# Tuning an antibody against an EF-Tu-like domain

The target is a translation elongation factor EFTu-like domain-containing protein.

Target sequence: MEEEIGVVMHYFTKIGVAVVKIERGSLKVGDKIHIRGHTTDFTQLVESMQVEHEPIQEATPGQSIGLKVVERVREGDKVYKIIE

Starting antibody Fv: VH: DVQLQESGPSLVKPSQTLSLTCSVTGDSINIEFLSWIRKFPGNRLEYMGYVGQNGSPYYNPSLKSRISITRDTSKNQYYLDLNSVTTEDTATYYCANLIGEYWGQGTLVTVSA VL: DIVLTQSPATLSVTPGNSVSLSCRASQSISTLLHWYQQKSHESPRLLIKYAKTLLSGIPSRFSGSGSGTDFTLSINSVETEDFGMYFCQQLFRKPYTFGGGTKLEIK

Predicted complex (target, then binder):
């Protein structure tokens, strides 16, 4: 079961970090996410998150976070939380 | 950079508690979850459980009443306790981060009368 | 528990040839599958994370593919240092189970 929780706003190619705006629900380190878009479809664990270069453990709606991603993502790609 | 090392007894008698320590040293790599995994004779790997930075554990249901995984943040140490062991608990025990990028060297624990 | 079935159990190969190792999950695990190598008397070494992402320092002759239930680890032009055990692990649903392993040995 998946819950859409956010959207990719930007991708820093050199460091492999997506800026993700959290729009609903919540996201925690250790959660499983599925990122999908036109050219994007992959799943990973949330290994770390940051806001303004500071590590955070949980992200809530309204926040834009830096998220390390294992594949290239594009603006507009949707981020889903996989619920066990 | 980050090094994990298991320590503890290599021989434990049946019905006793197996107690192991995982020591973490090196650069500040964020180990959000520390797992214990064991490898039985015959190359079967079993995921035993983990503990997170906030102290919350997860235990494999196959071990649930016998296992405890804890941490001491001031010592950068993690602990495995396995109660009421039998010869079937003879295995090499590893600690590793959840993602599996860092593993200790493993420690063989033999359960024998 | 999610069962991972690895095949073949043993794979004999002459150095220089290429091989593929299979891992099949009892239910969909999306791409949440890792591949490890374990040589005699060593700890497991993570080769591939999330089905296809090669870890830094792992030779490019290793690659991973698959999603859902069927996954493959490929080794192009096997070298003598590659012999040993190979395990898959799923991280989709706790407990994070391992496959039974494939032994890669010299022919």
């Amino acid at each position: 079961m998946e819950e859409e929780i956010g959207v990719v706003m930007h991708y820093f190619t050199k460091i492999g970090v997506a800026v993700v705006k959290i729009e609903r629900g919540s996201l925690k380190v250790g959660d499983k996410i599925h990122i999908r878009g036109h050219t994007t479809d992959f799943t990973q664990l949330v290994e770390s998150m940051q806001v303004e270069h500071e590590p955070i453990q949980e992200a809530t709606p309204g926040q834009s976070i830096g998220l390390k991603v294992v594949e290239r993502v594009r603006e507009g790609d949707k981020v889903y939380k996989i619920i066990e | 950079d980050v090094q994990l090392q298991e320590s503890g007894p290599s021989l434990v008698k049946p019905s006793q508690t197996l107690s192991l320590t995982c020591s973490v040293t090196g650069d500040s790599i964020n180990i959000e979850f520390l797992s214990w995994i064991r490898k039985f004779p015959g190359n079967r790997l079993e995921y035993m459980g983990y503990v997170g930075q906030n102290g919350s554990p997860y235990y494999n249901p196959s071990l649930k009443s016998r296992i405890s995984i804890t941490r001491d943040t001031s010592k950068n140490q993690y602990y495995l306790d396995l109660n009421s062991v039998t010869t079937e608990d003879t295995a090499t025990y590893y600690c590793a981060n959840l993602i599996g990028e860092y593993w200790g060297q493993g420690t063989l624990v033999t359960v024998s009368a | 528990d999610i069962v991972l079935t690895q095949s073949p159990a043993t794979l004999s190969v002459t150095p220089g040839n290429s091989v593929s190792l299979s891992c099949r999950a009892s239910q969909s695990i999306s791409t949440l599958l890792h591949w490890y190598q374990q040589k005699s008397h060593e700890s497991p070494r993570l080769l591939i994370k999330y089905a296809k992402t090669l870890l830094s320092g792992i030779p490019s002759r290793f690659s991973g593919s698959g999603s859902g239930t069927d996954f493959t680890l490929s080794i192009n032009s096997v070298e003598t240092e590659d012999f040993g055990m190979y395990f898959c692990q799923q991280l989709f649903r706790k407990p994070y189970t391992f496959g039974g392993g494939t032994k890669l040995e010299i022919k």

All structures and binding effects here are computed predictions, not measurements.

## 1. H:N30->T and H:G100->I

Do these changes tighten or loosen binding?

Prediction: They tighten it, and this variant becomes the parent, the design that further changes build on.

Neither position steadily touches the target, before or after. (H: and L: mark the antibody's heavy and light chains, numbered sequentially; unprefixed residues are the target's.) Elsewhere, H:Q53 gains contact with Q57, while H:I99 leaves L45 and L:T31 loses its hydrogen bond to the T43 backbone. These shifts don't readily explain the gain.

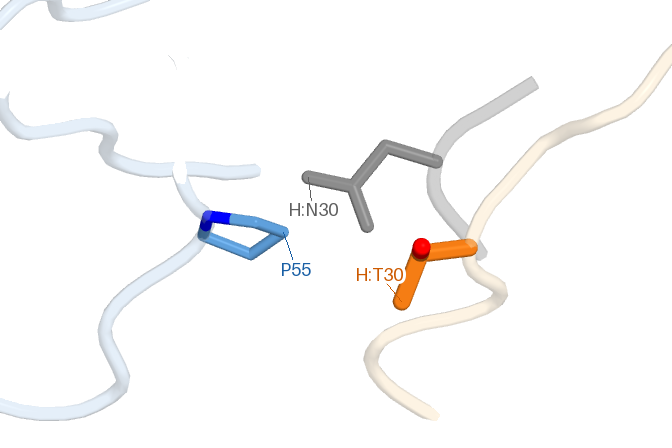
H:N30->T near target P55, with the old side chain gray, the new one orange and the target blue. Only one of the repeated predictions is pictured each time, with dashes for its possible hydrogen bonds; the text follows the consensus of the predictions, so the two can differ.

## 2. H:F33->H and H:Q53->P

Is this variant going to bind worse?

Prediction: No, about equally, so the parent stays.

Histidine rests against V29 as phenylalanine does. Proline keeps contact with Q57 but gives up glutamine's hydrogen bond to it. That bond may be dispensable, or the changes may offset each other.

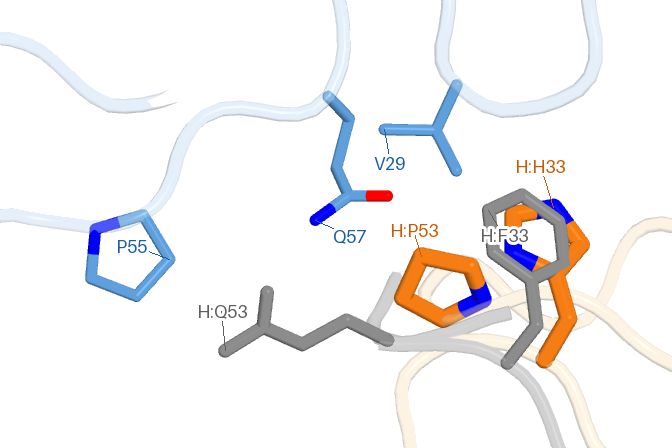
H:F33->H and H:Q53->P with target V29, P55 and Q57.

## 3. L:Y50->S

How does this variant bind compared with the parent?

Prediction: More weakly, and it is dropped.

In CDR-L2, the tyrosine lies against Q44 and V70 and hydrogen-bonds to the L45 backbone. Serine only grazes T43, Q44 and V70, and the antibody shifts on the target. Serine keeps a hydroxyl but probably lacks the ring's reach and packing surface.

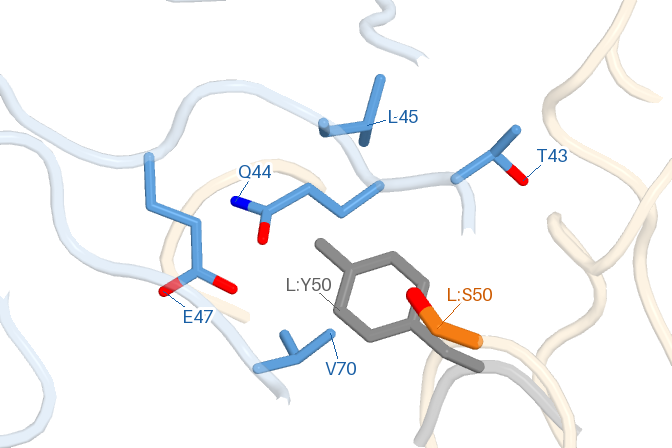
L:Y50->S with target T43, Q44, L45, E47 and V70.

## 4. H:F33->L

With leucine here, is binding tightened or loosened?

Prediction: Tightened, by the look of it. This is the new parent.

The CDR-H1 phenylalanine sits against V29, whereas leucine just brushes V29 and G30. Both are hydrophobic, and the lighter contact doesn't explain the improvement.

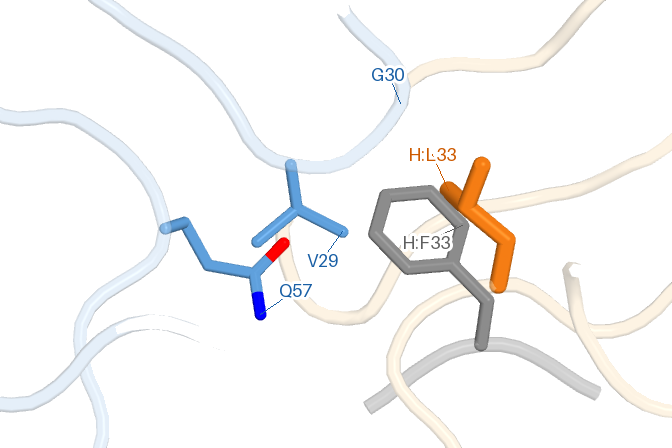
H:F33->L with target V29, G30 and Q57.

## 5. L:T53->V

Will the valine variant bind worse?

Prediction: No, about equally. The parent is kept.

The change swaps a hydroxyl for a methyl in CDR-L2. Neither residue makes lasting contact with the target, which probably explains the indifference.

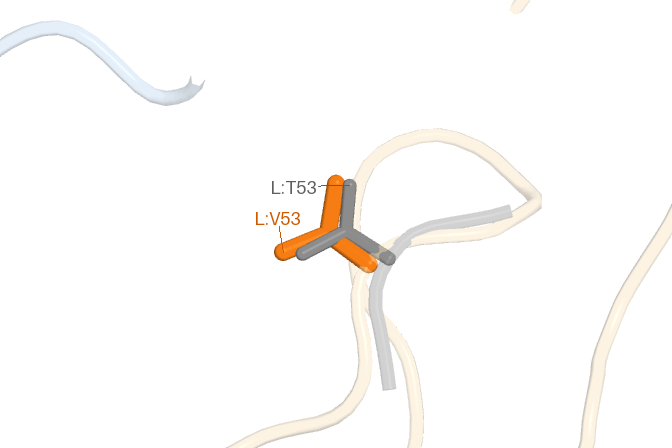
L:T53->V, with no target residue close enough to show.

## 6. H:E32->I

How does binding compare with the parent's?

Prediction: It is far weaker, so glutamate stays.

This CDR-H1 glutamate lies against V29 and S48 and hydrogen-bonds to Q57. Isoleucine, branched and nonpolar, holds none of these contacts. Neighboring H:I31 picks up P55 and Q57, and H:L98 meets V29, apparently without making up the loss.

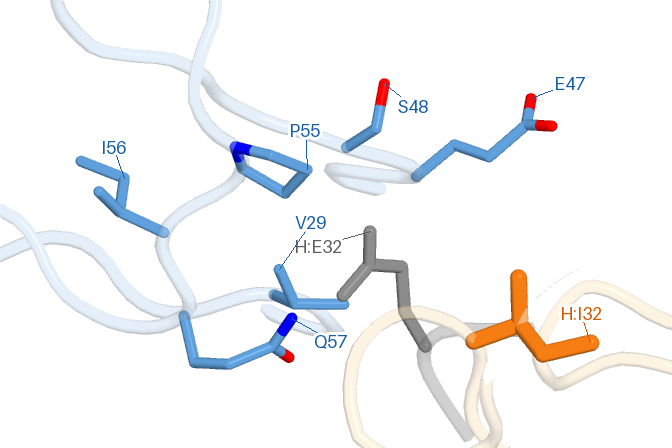
H:E32->I with target residues including V29, S48 and Q57.

## 7. H:L98->D and L:Y50->R

Does this pair tighten or loosen binding?

Prediction: It loosens it greatly, and neither change is kept.

In the parent, H:L98 of CDR-H3 touches E47, and L:Y50 engages Q44, L45 and V70. The variant can't be placed reliably, so its contacts are unknown. Aspartate might repel E47 and arginine might fit the tyrosine's site poorly, but this variant can't separate the two.

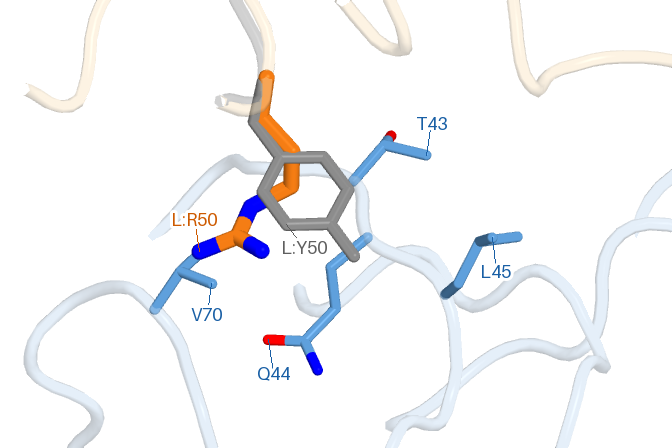
L:Y50->R laid onto the parent's pose, with target T43, Q44, L45 and V70.

## 8. H:L33->S, H:L98->R and L:L32->T

Is this triple variant going to bind worse?

Prediction: Yes, far worse. It is discarded.

Three leucines turn polar: H:L33 near V29 and G30, H:L98 against E47, and L:L32 against K32, T43 and Q44. No dependable binding arrangement emerges. Lost nonpolar packing is a plausible cause, though no single change can be blamed.

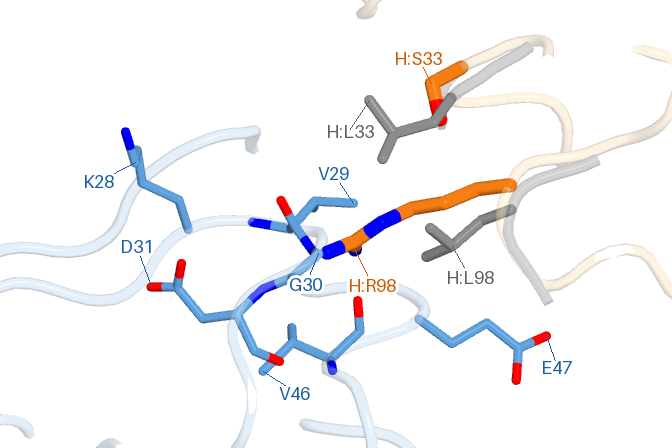
H:L98->R and H:L33->S laid onto the parent's pose, near target V29, G30 and E47.

## 9. H:E32->D

How does the aspartate variant bind relative to the parent?

Prediction: More weakly, so the parent stands.

Aspartate keeps the charge but is one carbon shorter. It only skims V29 and Q57, losing the S48 contact and the Q57 hydrogen bond. Reach seems to matter here.

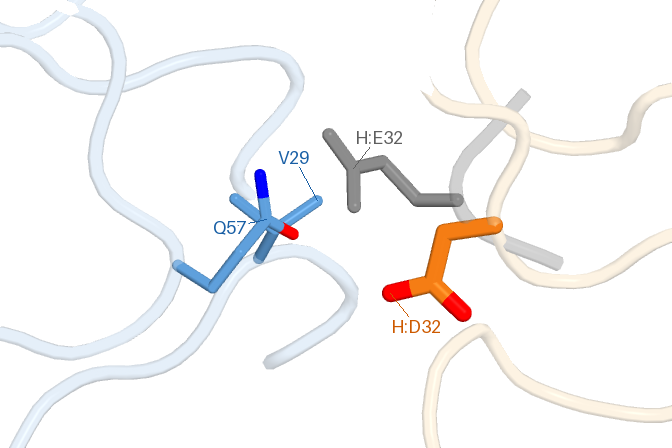
H:E32->D with target V29 and Q57.

## 10. L:Y50->R

With this change alone, is binding tightened or loosened?

Prediction: Loosened sharply. Tyrosine stays.

Without the ring against Q44 and V70 and its hydrogen bond to L45, the antibody has no reliable placement. Flexible, charged arginine seems a poor substitute for a rigid aromatic. This change could account for variant 7 by itself, leaving the effect of H:L98->D unknown.

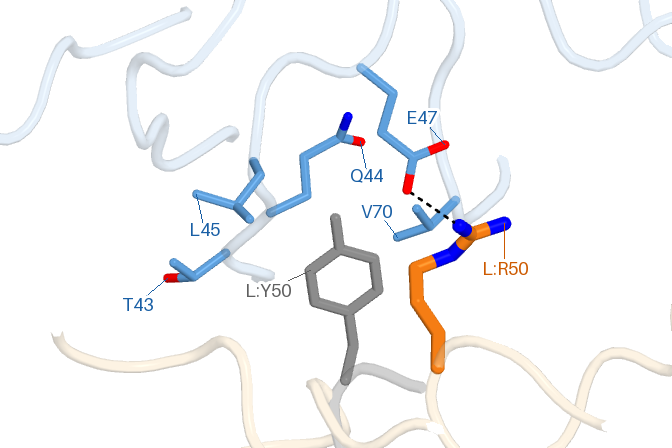
L:Y50->R with target T43, Q44, L45, E47 and V70.

## 11. H:E32->R

Will reversing this charge make binding worse?

Prediction: Yes, worse, and the change is dropped.

Arginine still reaches V29 and S48 but loses the hydrogen bond to Q57, which H:Q53 picks up. Taken with isoleucine and aspartate, this suggests the site favors both length and a hydrogen-bond acceptor, as glutamate provides.

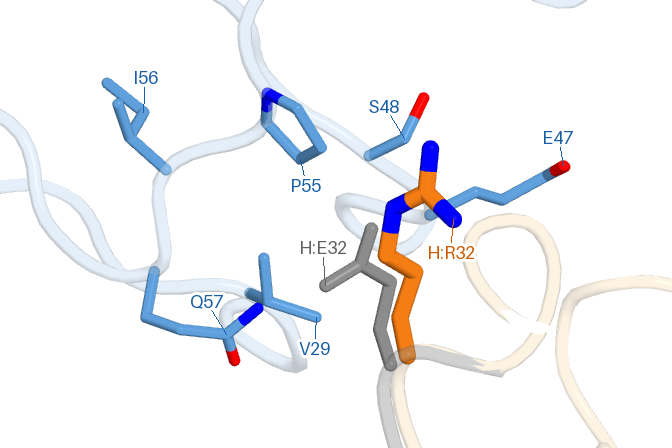
H:E32->R with target residues including V29, S48 and Q57.

## 12. H:L33->Y, L:S30->L and L:F92->L

How does this variant bind compared with the parent?

Prediction: More tightly. All three changes enter the new parent.

H:Y33 presses against V29 and hydrogen-bonds to its backbone, while L:L30 settles onto T43; their predecessors only graze these residues. L:L92 loses phenylalanine's backbone hydrogen bond to K32 and lightly touches K32, I82 and E84.

Elsewhere, L:K49 gains a salt bridge to E47, and L:Y50 adds packing against L45 and a hydrogen bond to E47. The fuller interface plausibly explains the gain, but no one change can claim it.

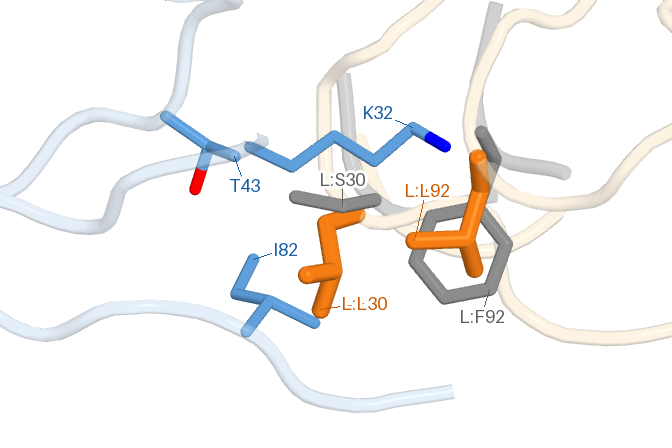
L:F92->L and L:S30->L with target K32, T43 and I82.

## 13. H:I29->M, L:K49->R and L:K52->Y

Do these changes tighten or loosen binding?

Prediction: They loosen it a great deal, and none is kept.

Neither residue at H:29 steadily touches the target. L:R49, in the framework, keeps lysine's salt bridge to E47 and its proximity to positive K68. L:Y52 trades a salt bridge with E71 for a hydrogen bond and packing. Meanwhile, L:Y50 stops packing against E47, and L:R93 leaves E84. The lost charge pair is a plausible culprit, but it isn't tested alone.

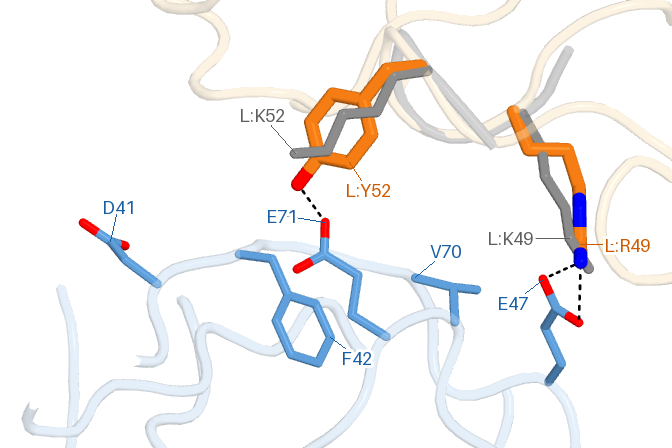
L:K49->R and L:K52->Y with target residues including E47, V70 and E71.

## 14. L:Y96->W

Is the tryptophan variant going to bind worse?

Prediction: Yes, much worse, so tyrosine remains.

This CDR-L3 tyrosine both leans on K32 and hydrogen-bonds to it. Tryptophan, bulkier and lacking the hydroxyl, touches L45 instead. L:L92 now packs against K32, which suggests that packing alone can't replace a polar partner for this lysine.

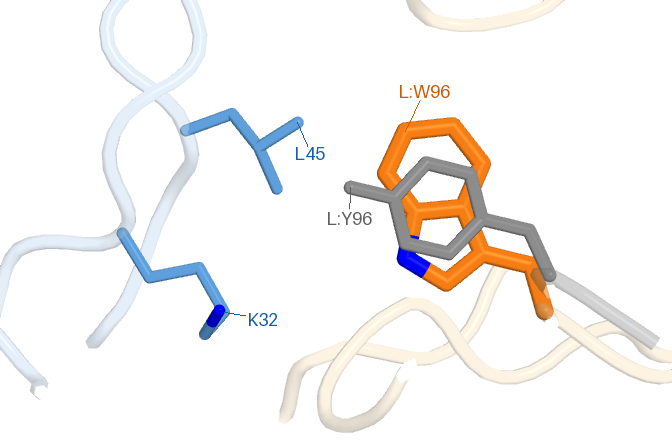
L:Y96->W with target K32 and L45.

## 15. L:L91->W

How does binding compare with the parent's?

Prediction: It is about the same, and the parent stays.

Both side chains meet hydrophobic L45 from CDR-L3, though L:R93 loses contact with E84 in the variant. There appears to be room for a large ring, but no net reward.

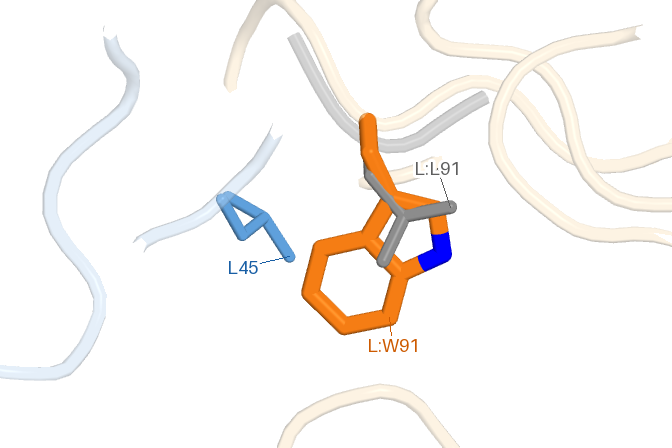
L:L91->W with target L45.

## 16. L:L92->P

With proline here, is binding tightened or loosened?

Prediction: Loosened severely. The change is dropped.

Leucine makes only glancing contact with K32, I82 and E84, yet the proline variant finds no convincing position on the target. Proline restricts the backbone and removes its amide hydrogen, so it may distort the loop carrying L:L91 and L:Y96.

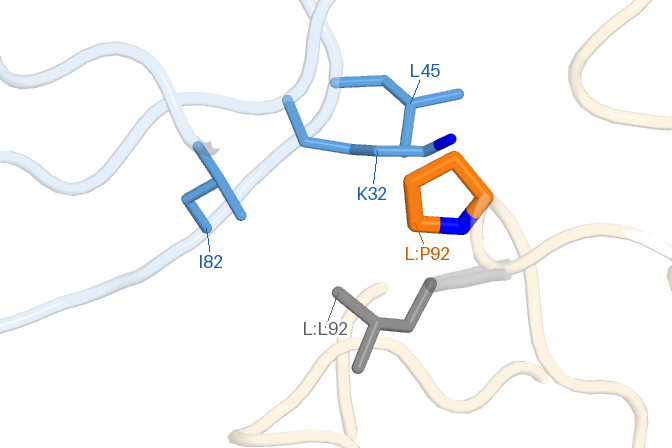
L:L92->P laid onto the parent's pose, with target K32, L45 and I82.

## What this target wants

The best design is variant 12, predicted to bind far better than the start. It carries H:N30->T, H:F33->Y (by way of leucine), H:G100->I, L:S30->L and L:F92->L.

Final sequence: VH: DVQLQESGPSLVKPSQTLSLTCSVTGDSITIEYLSWIRKFPGNRLEYMGYVGQNGSPYYNPSLKSRISITRDTSKNQYYLDLNSVTTEDTATYYCANLIIEYWGQGTLVTVSA VL: DIVLTQSPATLSVTPGNSVSLSCRASQSILTLLHWYQQKSHESPRLLIKYAKTLLSGIPSRFSGSGSGTDFTLSINSVETEDFGMYFCQQLLRKPYTFGGGTKLEIK

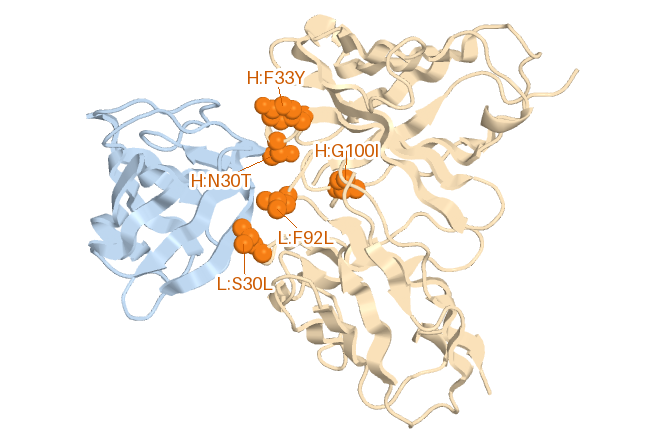
The final complex, with the target pale blue, the antibody pale orange and the changed side chains as orange spheres.

On the light chain, the predictions favor two tyrosines that combine packing with hydrogen bonds: L:Y50 against Q44, L45, E47 and V70, and L:Y96 against K32. Around them, leucines at L:30, L:32 and L:91 cover the T43 to L45 strand, with tryptophan tolerated at L:91. Lysines at L:49 and L:52 pair with E47 and E71, though their individual worth is untested.

On the heavy chain, they favor glutamate at H:32, long enough to reach V29 and Q57. H:33 is more permissive, accepting leucine or an aromatic side chain beside V29.

They argue against serine or arginine at L:50, tryptophan at L:96, proline at L:92, and a shorter, nonpolar or positive residue at H:32. Turning several interface leucines polar at once is also expected to cost binding heavily.